# Tuning an antibody Fv against a MOSC domain-containing protein

This site poses a mixed chemical problem. A loop rich in arginine and lysine lies beside strands carrying small nonpolar side chains and acidic groups, so a binder has to accommodate both kinds of charge while covering the surface between them. The target is a MOSC domain-containing protein from an Acidimicrobiia bacterium.

Target sequence: MAHVTGIHISEDTWPGRPHSVEEVEAIAGQGLVGDRKFGARRQISIVSTEELDEAAAKLGDAIPMGSTRRQITISEGRFTREPGSAIRLGDVVVEVAGDCSPCDEMEESVGPGARAALVQLGGVVGAIVEGGVIRVGDPVEFE

Starting Fv: VH: EVQLVESGGGLMRPGGSLKLSCAASGFTFSDYYMSWVRQTPEKRLEWVAYISWNSNLKYYADTEKGRFTISRDNAKNTLYLQLSSLKIEDTAMYYCVRDDLKLGEFDYWGQGTSVTVSS VL: DIKMTQSPSSMYASLGERVTFTCKASQDFGGYLSWFQQRPGKSPKTLIYRTSRLADGVPSRFSGSGSGQDYSLTISSLEYEDMGVYFCLQDEYTPLTFGGGTKLELK

Structure prediction before any mutation:
Amino acid sequence: MAHVTGIHISEDTWPGRPHSVEEVEAIAGQGLVGDRKFGARRQISIVSTEELDEAAAKLGDAIPMGSTRRQITISEGRFTREPGSAIRLGDVVVEVAGDCSPCDEMEESVGPGARAALVQLGGVVGAIVEGGVIRVGDPVEFE
Amino acid sequence: EVQLVESGGGLMRPGGSLKLSCAASGFTFSDYYMSWVRQTPEKRLEWVAYISWNSNLKYYADTEKGRFTISRDNAKNTLYLQLSSLKIEDTAMYYCVRDDLKLGEFDYWGQGTSVTVSS
Amino acid sequence: DIKMTQSPSSMYASLGERVTFTCKASQDFGGYLSWFQQRPGKSPKTLIYRTSRLADGVPSRFSGSGSGQDYSLTISSLEYEDMGVYFCLQDEYTPLTFGGGTKLELK
Repeated sequence: MAHVTGIHISEDTWPGRPHSVEEVEAIAGQGLVGDRKFGARRQISIVSTEELDEAAAKLGDAIPMGSTRRQITISEGRFTREPGSAIRLGDVVVEVAGDCSPCDEMEESVGPGARAALVQLGGVVGAIVEGGVIRVGDPVEFE
Repeated sequence: EVQLVESGGGLMRPGGSLKLSCAASGFTFSDYYMSWVRQTPEKRLEWVAYISWNSNLKYYADTEKGRFTISRDNAKNTLYLQLSSLKIEDTAMYYCVRDDLKLGEFDYWGQGTSVTVSS
Repeated sequence: DIKMTQSPSSMYASLGERVTFTCKASQDFGGYLSWFQQRPGKSPKTLIYRTSRLADGVPSRFSGSGSGQDYSLTISSLEYEDMGVYFCLQDEYTPLTFGGGTKLELK
């Protein structure tokens, strides 16, 4: 069963560095409280260790948790990336917008070659449709 | 060939109501957010509202809060904007826009439908 | 609200000239910045999205750049069909906001 393994929050878009938290409040239609994407259209990003392990194999090097700058890390699962599909993180429901595409900031954080390695493996972005508190250890359900 | 065709505009007095429609074709309508954008007589562009794929999320510019309602019917490939309590400053060309949230691109615009509010 | 300020509001330029438009934001929004061209009597048409991505079918003489609060659109060699008004848009934080536009007229 998939579960939340990490939560990373950054107050600044760039060059801000994410920091690990054990829980975060998610507000429907807004985002994660204290995070730079609060009030944005692309409110929450979710990456899975299963997809990151495949990317690390392609890269030939480890990809540390949080280095991708995604807010939510989950233990396992592969994302469909279909618009409108849902992911439940405890009581919080996220509607998927699509792929969380690798960017130059992500490559700078992870290292050379990461952008290519993370194509289709760097998680998804979405919007919060049911709020609540997300905690490390929470169960994850794909819908 | 992506097509977006707006209709339902017209001449109205203040306080009136109109419902704008946008017929979409040439793409999978339910894969996209949709936006309404208007262009004032002074040629300024103003975002009015957007709606998510299945209508779970709807957002409005503050000045239209409570007066306008965005909706969509995915079975009919149609986007709507209900305009209520119209004011003279709502006079504009109203564009239907395909809103590719994934790419960050407003990639297709309709030709617009004209709304004129005058006493 | 994120205010988008475009400079200049209008300009005249000659065919073949290099032309640069600017768009300044009141705060950083993560580079979800698009440029649109509106030819006289036409609907807006997307030129650039995500700061520097060329939209499908747009000539390579158009390019976009910028980060943080400062963005620009460049036409490397002005052609007759480039006459019109150019708008920027940030589409990350609601309300989504356009710049006031820059009108380009050919000499």

The structures and binding effects described here may be plausible, but all are computed and none is measured. Binder residues carry HC (heavy chain) or LC (light chain), and all other residues belong to the target. Numbering runs sequentially along each chain and follows no antibody scheme. Each trial is built on, and compared with, the best design so far.

In the starting model, CDR-H3 and CDR-L3 gather around the target's R41 and R42, while CDR-H2 covers the strand surface around E95 and A97.

## Trial 1: HC N54S/LC E92F

The HC N54S/LC E92F pair ranks better and is carried forward. In CDR-H2, the serine keeps the asparagine's hydrogen bond to E95, and HC S52 and HC W53 now bond to E95 too. In CDR-L3, the phenylalanine gives up the glutamate's salt bridges to K37 and R42 but still rests against A40 and keeps the backbone hydrogen bond with R41. Those salt bridges appear dispensable, though neither swap can be credited alone.

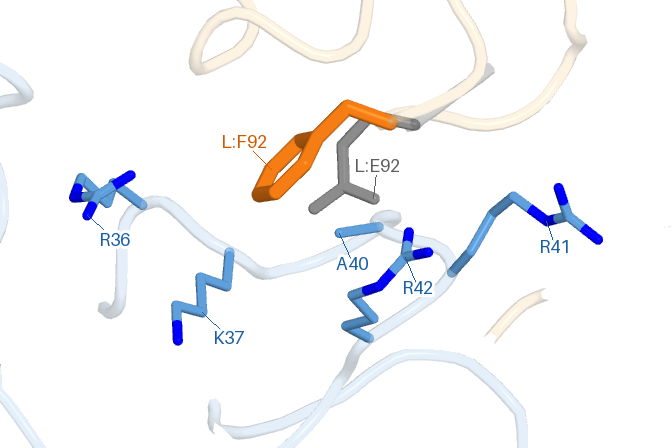
LC E92F near target K37, A40, R41 and R42, with the old side chain gray, the new one orange and target residues blue. Throughout, dashed lines are the polar contacts of just the one model drawn; a bond that most other predictions lack is treated as absent in the text.

## Trial 2: HC W53M/L101Y

Predicted binding is reduced by HC W53M/L101Y. The methionine still reaches P83 and A97 but loses the tryptophan's contacts with E95 and V96. The tyrosine in CDR-H3 keeps the leucine's contacts with R41, R42 and A97 and adds a hydrogen bond to the R41 backbone. Thinner coverage of the strands is a possible cause, but the tyrosine's bulk may also matter.

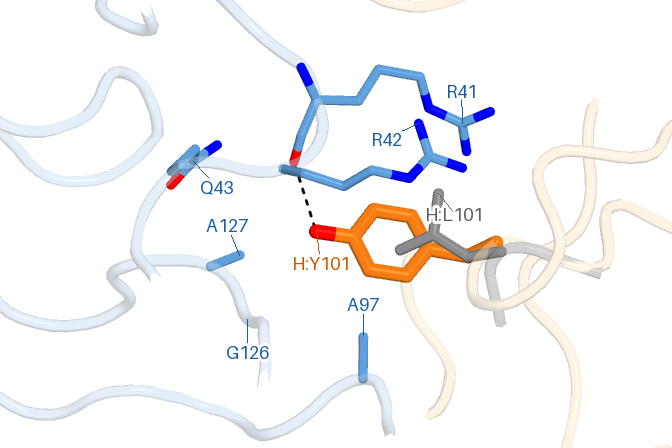
HC L101Y among target R41, R42, Q43 and A97.

## Trial 3: HC D31Y

HC D31Y leaves predicted binding about unchanged and is not kept. This CDR-H1 position touches P83 with either side chain, so the ring finds no new partner.

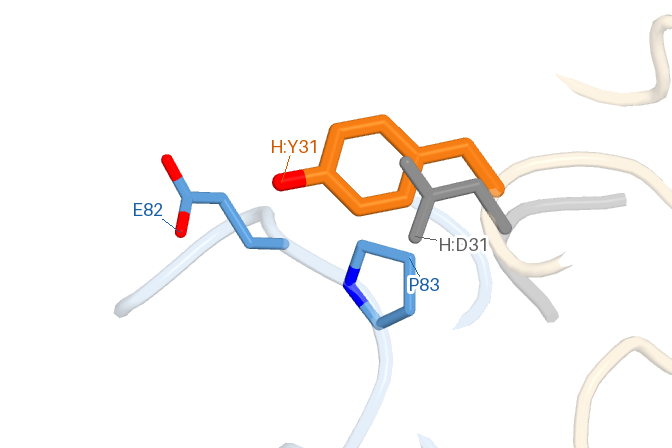
HC D31Y beside target E82 and P83.

## Trial 4: LC F92V/L96F

LC F92V/L96F ranks far worse. Beforehand, LC F92 lies against A40 and LC L96 against R41. Afterwards the complex cannot be modelled reliably, so there are no new contacts to interpret and neither CDR-L3 swap can be singled out.

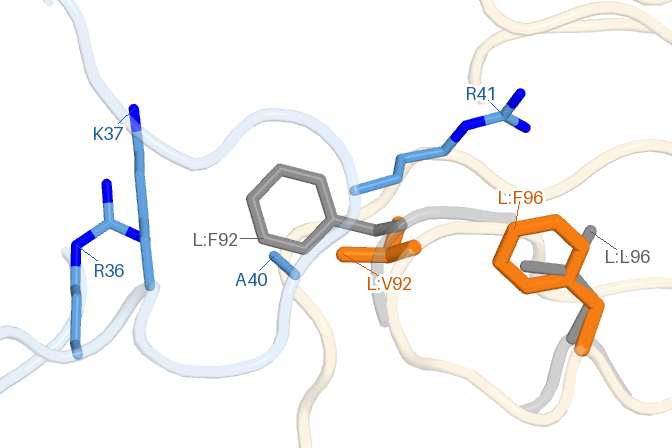
LC F92V/L96F with target R36, K37, A40 and R41.

## Trial 5: HC W53Y

The calculation favors HC W53Y, which joins the best design so far. The tyrosine retains P83, E95 and A97 and picks up G84, giving up V96 and the hydrogen bond to E95. HC S52 and HC S54 also lose their bonds to E95, while LC D91 gains a salt bridge to R42. The smaller ring may fit this patch better and let the rest of the Fv settle.

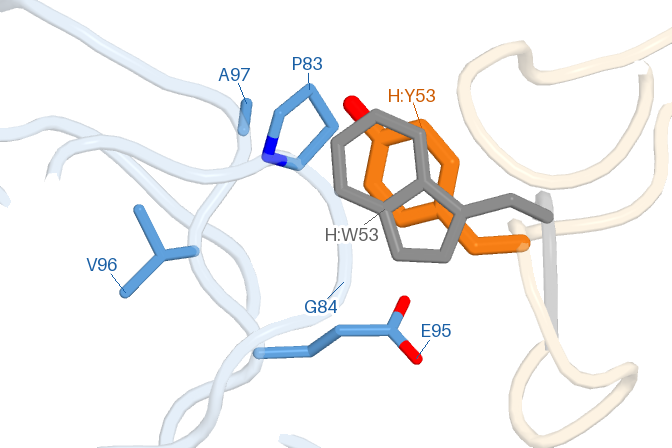
HC W53Y against target P83, G84, E95, V96 and A97.

## Trial 6: HC D31E/LC Y32R

HC D31E/LC Y32R is predicted to diminish binding. The aspartate only grazed P83, whereas the longer glutamate approaches E82. In CDR-L1, the arginine still contacts R42 as the tyrosine did, but sets positive charge against positive charge. Repulsion at either spot could explain the loss.

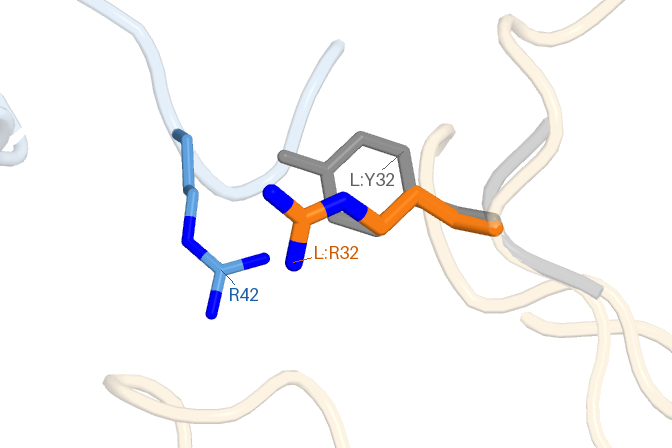
LC Y32R beside target R42.

## Trial 7: LC Y32F

LC Y32F is predicted to be tolerated, with no clear gain, so the tyrosine stays. Either ring lies against R42, suggesting that the hydroxyl adds little. Aromatic faces are common partners for arginine's flat, charged end.

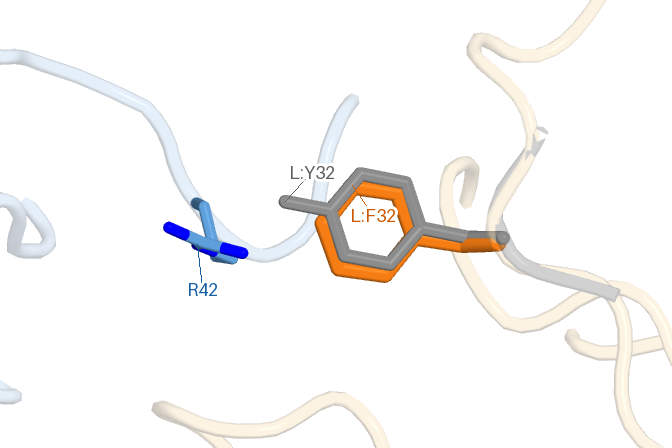
LC Y32F beside target R42.

## Trial 8: HC S52M

With HC S52M the design ranks about the same, and the swap is dropped. The serine hardly reached E95, while the methionine contacts E95 and A127. However, HC N56 loses its hold on E95 and V129, and HC Y59 its hydrogen bond to G29, so gains and losses may cancel.

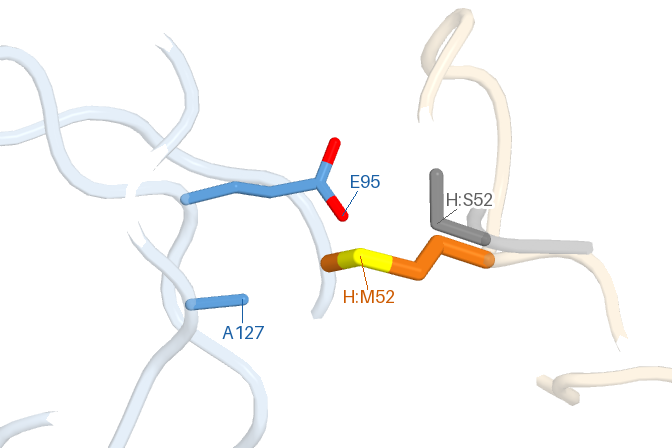
HC S52M near target E95 and A127.

## Trial 9: HC Y53R

HC Y53R is predicted to be severely damaging. The arginine touches P83 and A97 and bonds to the V96 backbone, but loses G84 and E95 and forms no salt bridge with the nearby acids. This single swap suggests that the patch suits a ring much better than a flexible, charged chain.

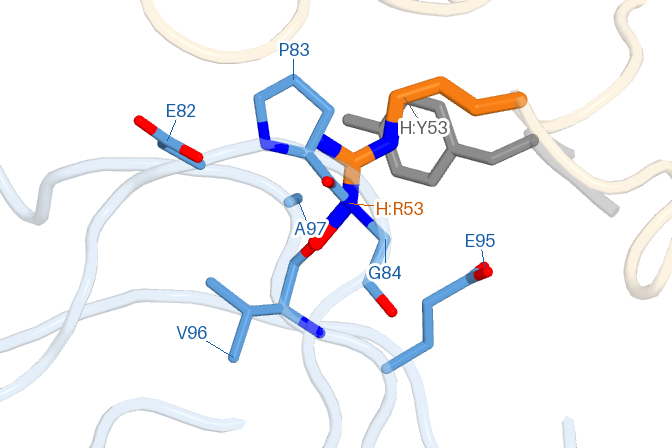
HC Y53R near target E82, P83, G84, E95 and A97.

## Trial 10: LC Y32H/Y93V

The calculation disfavors LC Y32H/Y93V. The histidine makes only slight contact with R42, where the tyrosine sat against it. The valine still touches A40 but cannot supply LC Y93's hydrogen bond to the R36 backbone, and LC T94 loses its backbone bond with G39. Both swaps seem to loosen the hold on the basic loop.

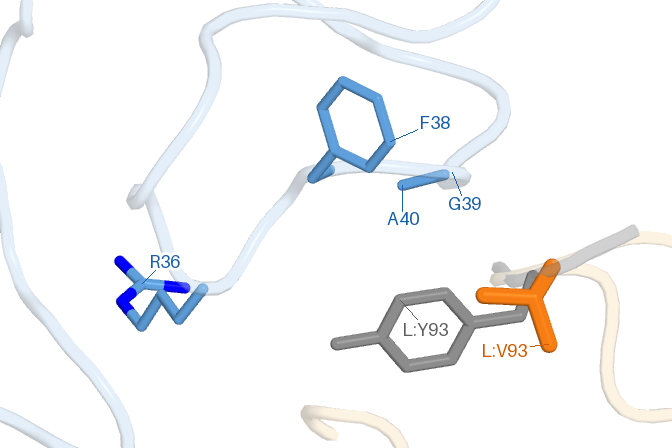
LC Y93V by target R36, F38, G39 and A40.

## Trial 11: HC Y50D/E105Y

Predicted binding is improved by HC Y50D/E105Y, and both swaps are carried forward. In CDR-H2, the aspartate replaces a ring's contact with R41 by a salt bridge, joining HC D99 and LC D91 around that arginine. HC position 105 has no lasting target contact before or after. The salt bridge is the more obvious explanation, but an indirect effect of HC E105Y on CDR-H3 cannot be excluded.

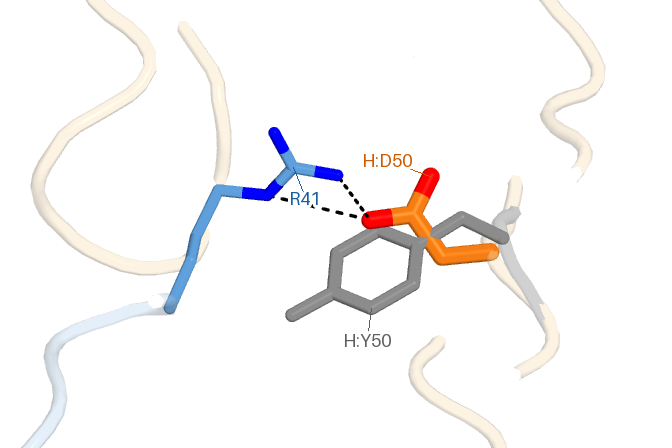
HC Y50D beside target R41.

## Trial 12: HC L101F/G104Y

HC L101F/G104Y is strongly disfavored by the calculation. The phenylalanine preserves the leucine's contacts, and the tyrosine reaches R42, which the glycine only skirted. Meanwhile LC Y32 loses R42, and LC D91 loses its backbone hydrogen bond to it. The added bulk in CDR-H3 may crowd out these existing partners.

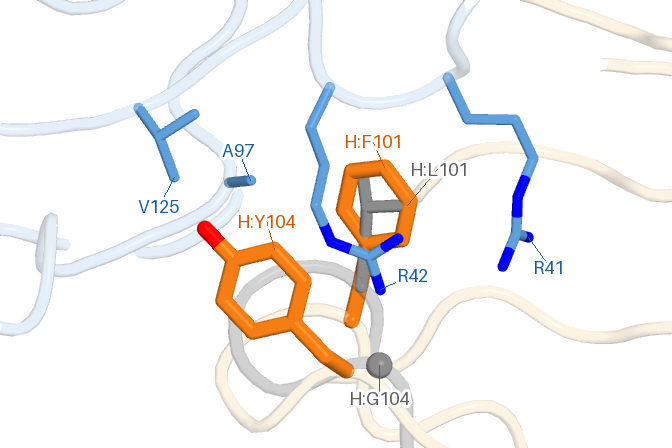
HC L101F/G104Y with target R41, R42, A97 and V125.

## Trial 13: LC D28N

LC D28N makes little difference to predicted binding and is left out. The neutral amide in CDR-L1 sits more firmly against W14 than the aspartate did, and LC F92 also reaches W14. Extra contact there apparently counts for little.

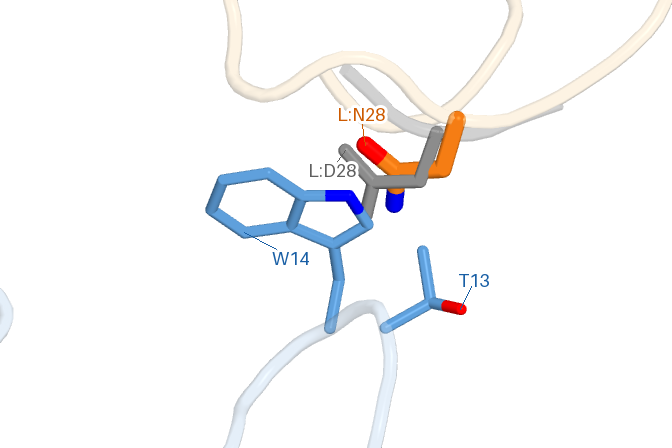
LC D28N near target T13 and W14.

## Trial 14: HC D99Y/LC L96F

Predicted binding is sharply reduced with HC D99Y/LC L96F. The tyrosine removes a salt bridge to R41 and scarcely touches that residue, while the phenylalanine contacts R41 as the leucine did. Losing the charge pair is a natural explanation. Yet LC L96F was also present in the poor result of trial 4, so it remains a suspect.

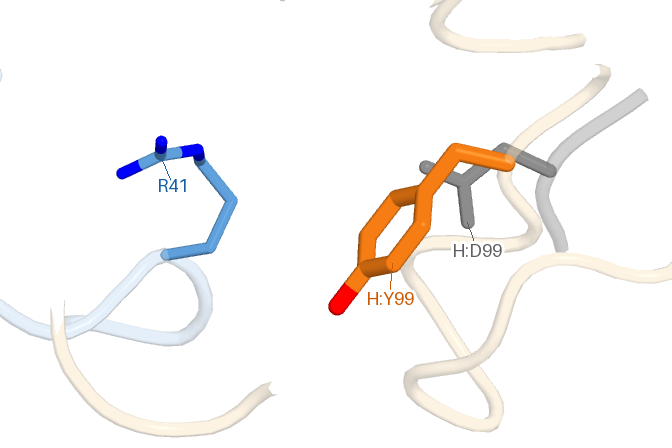
HC D99Y beside target R41.

## Trial 15: HC L101P/LC D91N

The design carrying HC L101P/LC D91N ranks worse. The proline keeps the backbone hydrogen bond to R42 but loses the leucine's side-chain contacts with R41, R42 and A97. The asparagine can hydrogen bond to R41 but, being neutral, forfeits the salt bridges to R41 and R42. Either loss could be responsible.

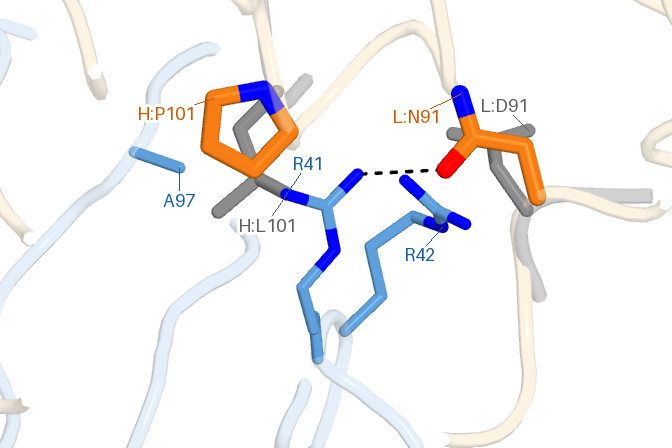
HC L101P/LC D91N with target R41, R42 and A97.

## Trial 16: HC Y53F/K102N

HC Y53F/K102N is predicted to be tolerated but brings no clear benefit, so it is not adopted. The phenylalanine covers the same residues as the tyrosine, again pointing to the ring as the useful part. The asparagine keeps the lysine's contacts with A97 and G98 and adds a hydrogen bond to the backbone of the target's D99.

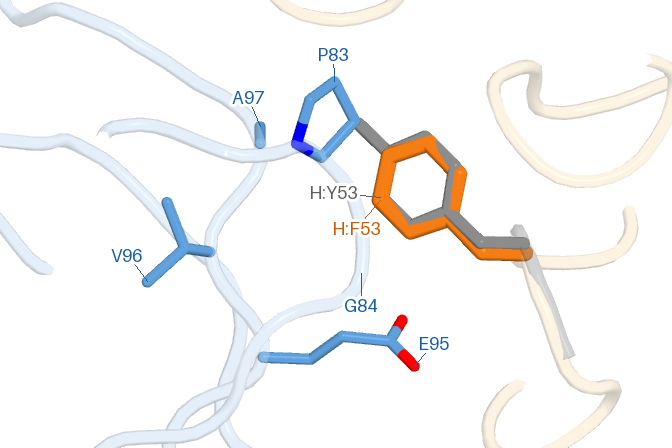
HC Y53F against target P83, G84, E95, V96 and A97.

## Trial 17: LC F92Y/T94R

Predicted binding is essentially unchanged by LC F92Y/T94R, and neither swap is kept. The tyrosine retains A40 and the backbone bond with R41 but loses K37. The arginine keeps the threonine's backbone bond with G39 and now touches R41 despite their like charges. The preserved backbone pairing may explain the tolerance.

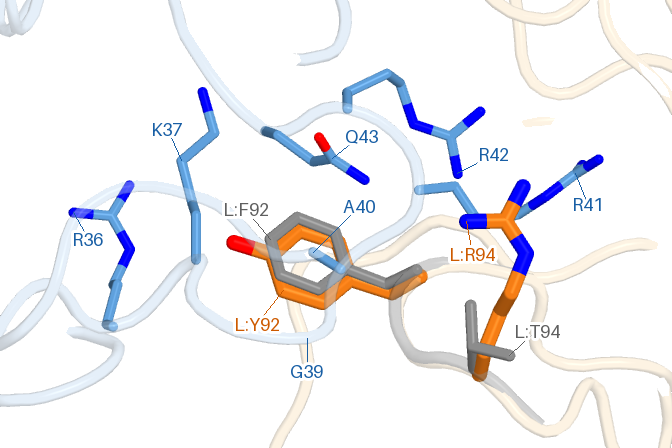
LC F92Y/T94R along target K37, G39, A40 and R41.

## The overall best design

The best design comes from trial 11 and carries HC Y50D/W53Y/N54S/E105Y with LC E92F. It ranks far better than the start, and its interface is modelled with confidence.

Final Fv: VH: EVQLVESGGGLMRPGGSLKLSCAASGFTFSDYYMSWVRQTPEKRLEWVADISYSSNLKYYADTEKGRFTISRDNAKNTLYLQLSSLKIEDTAMYYCVRDDLKLGYFDYWGQGTSVTVSS VL: DIKMTQSPSSMYASLGERVTFTCKASQDFGGYLSWFQQRPGKSPKTLIYRTSRLADGVPSRFSGSGSGQDYSLTISSLEYEDMGVYFCLQDFYTPLTFGGGTKLELK

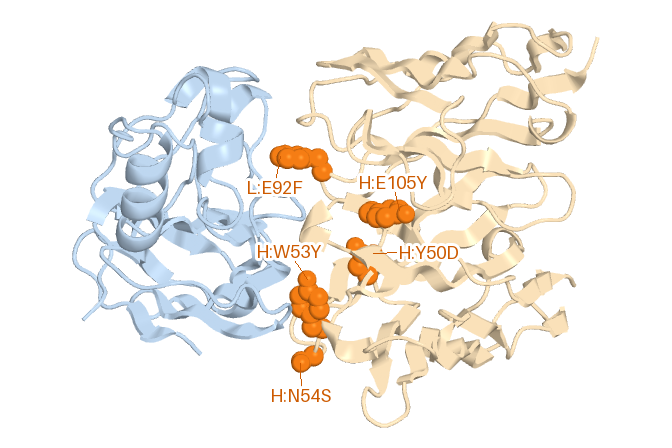
The final complex, with the target pale blue, the binder pale orange and side chains that differ from the start as orange spheres.

## What this target wants

The predictions favor acids around R41, at HC 50, HC 99 and LC 91, with the last also pairing with R42. They favor leucine at HC 101 and LC 96 and glycine at HC 104. Designs adding rings at those positions or removing the HC 99 or LC 91 acid fare worse, though always in paired swaps.

Along the rest of the basic loop, the favored arrangement has tyrosine or phenylalanine at LC 32 and LC 92, tyrosine at LC 93, and CDR-L3 backbone bonds to G39 and R41. Arginine or histidine at LC 32 is best avoided, again on paired evidence.

On the strands, the clearest computed preference is for tyrosine, or probably phenylalanine, at HC 53, where arginine should be avoided. In the final model, polar HC S52 and HC N56 bond to E95, and HC L57 covers A127 to V129. Added contact at HC 52 or LC 28, or a ring at HC 31, brings no clear predicted gain.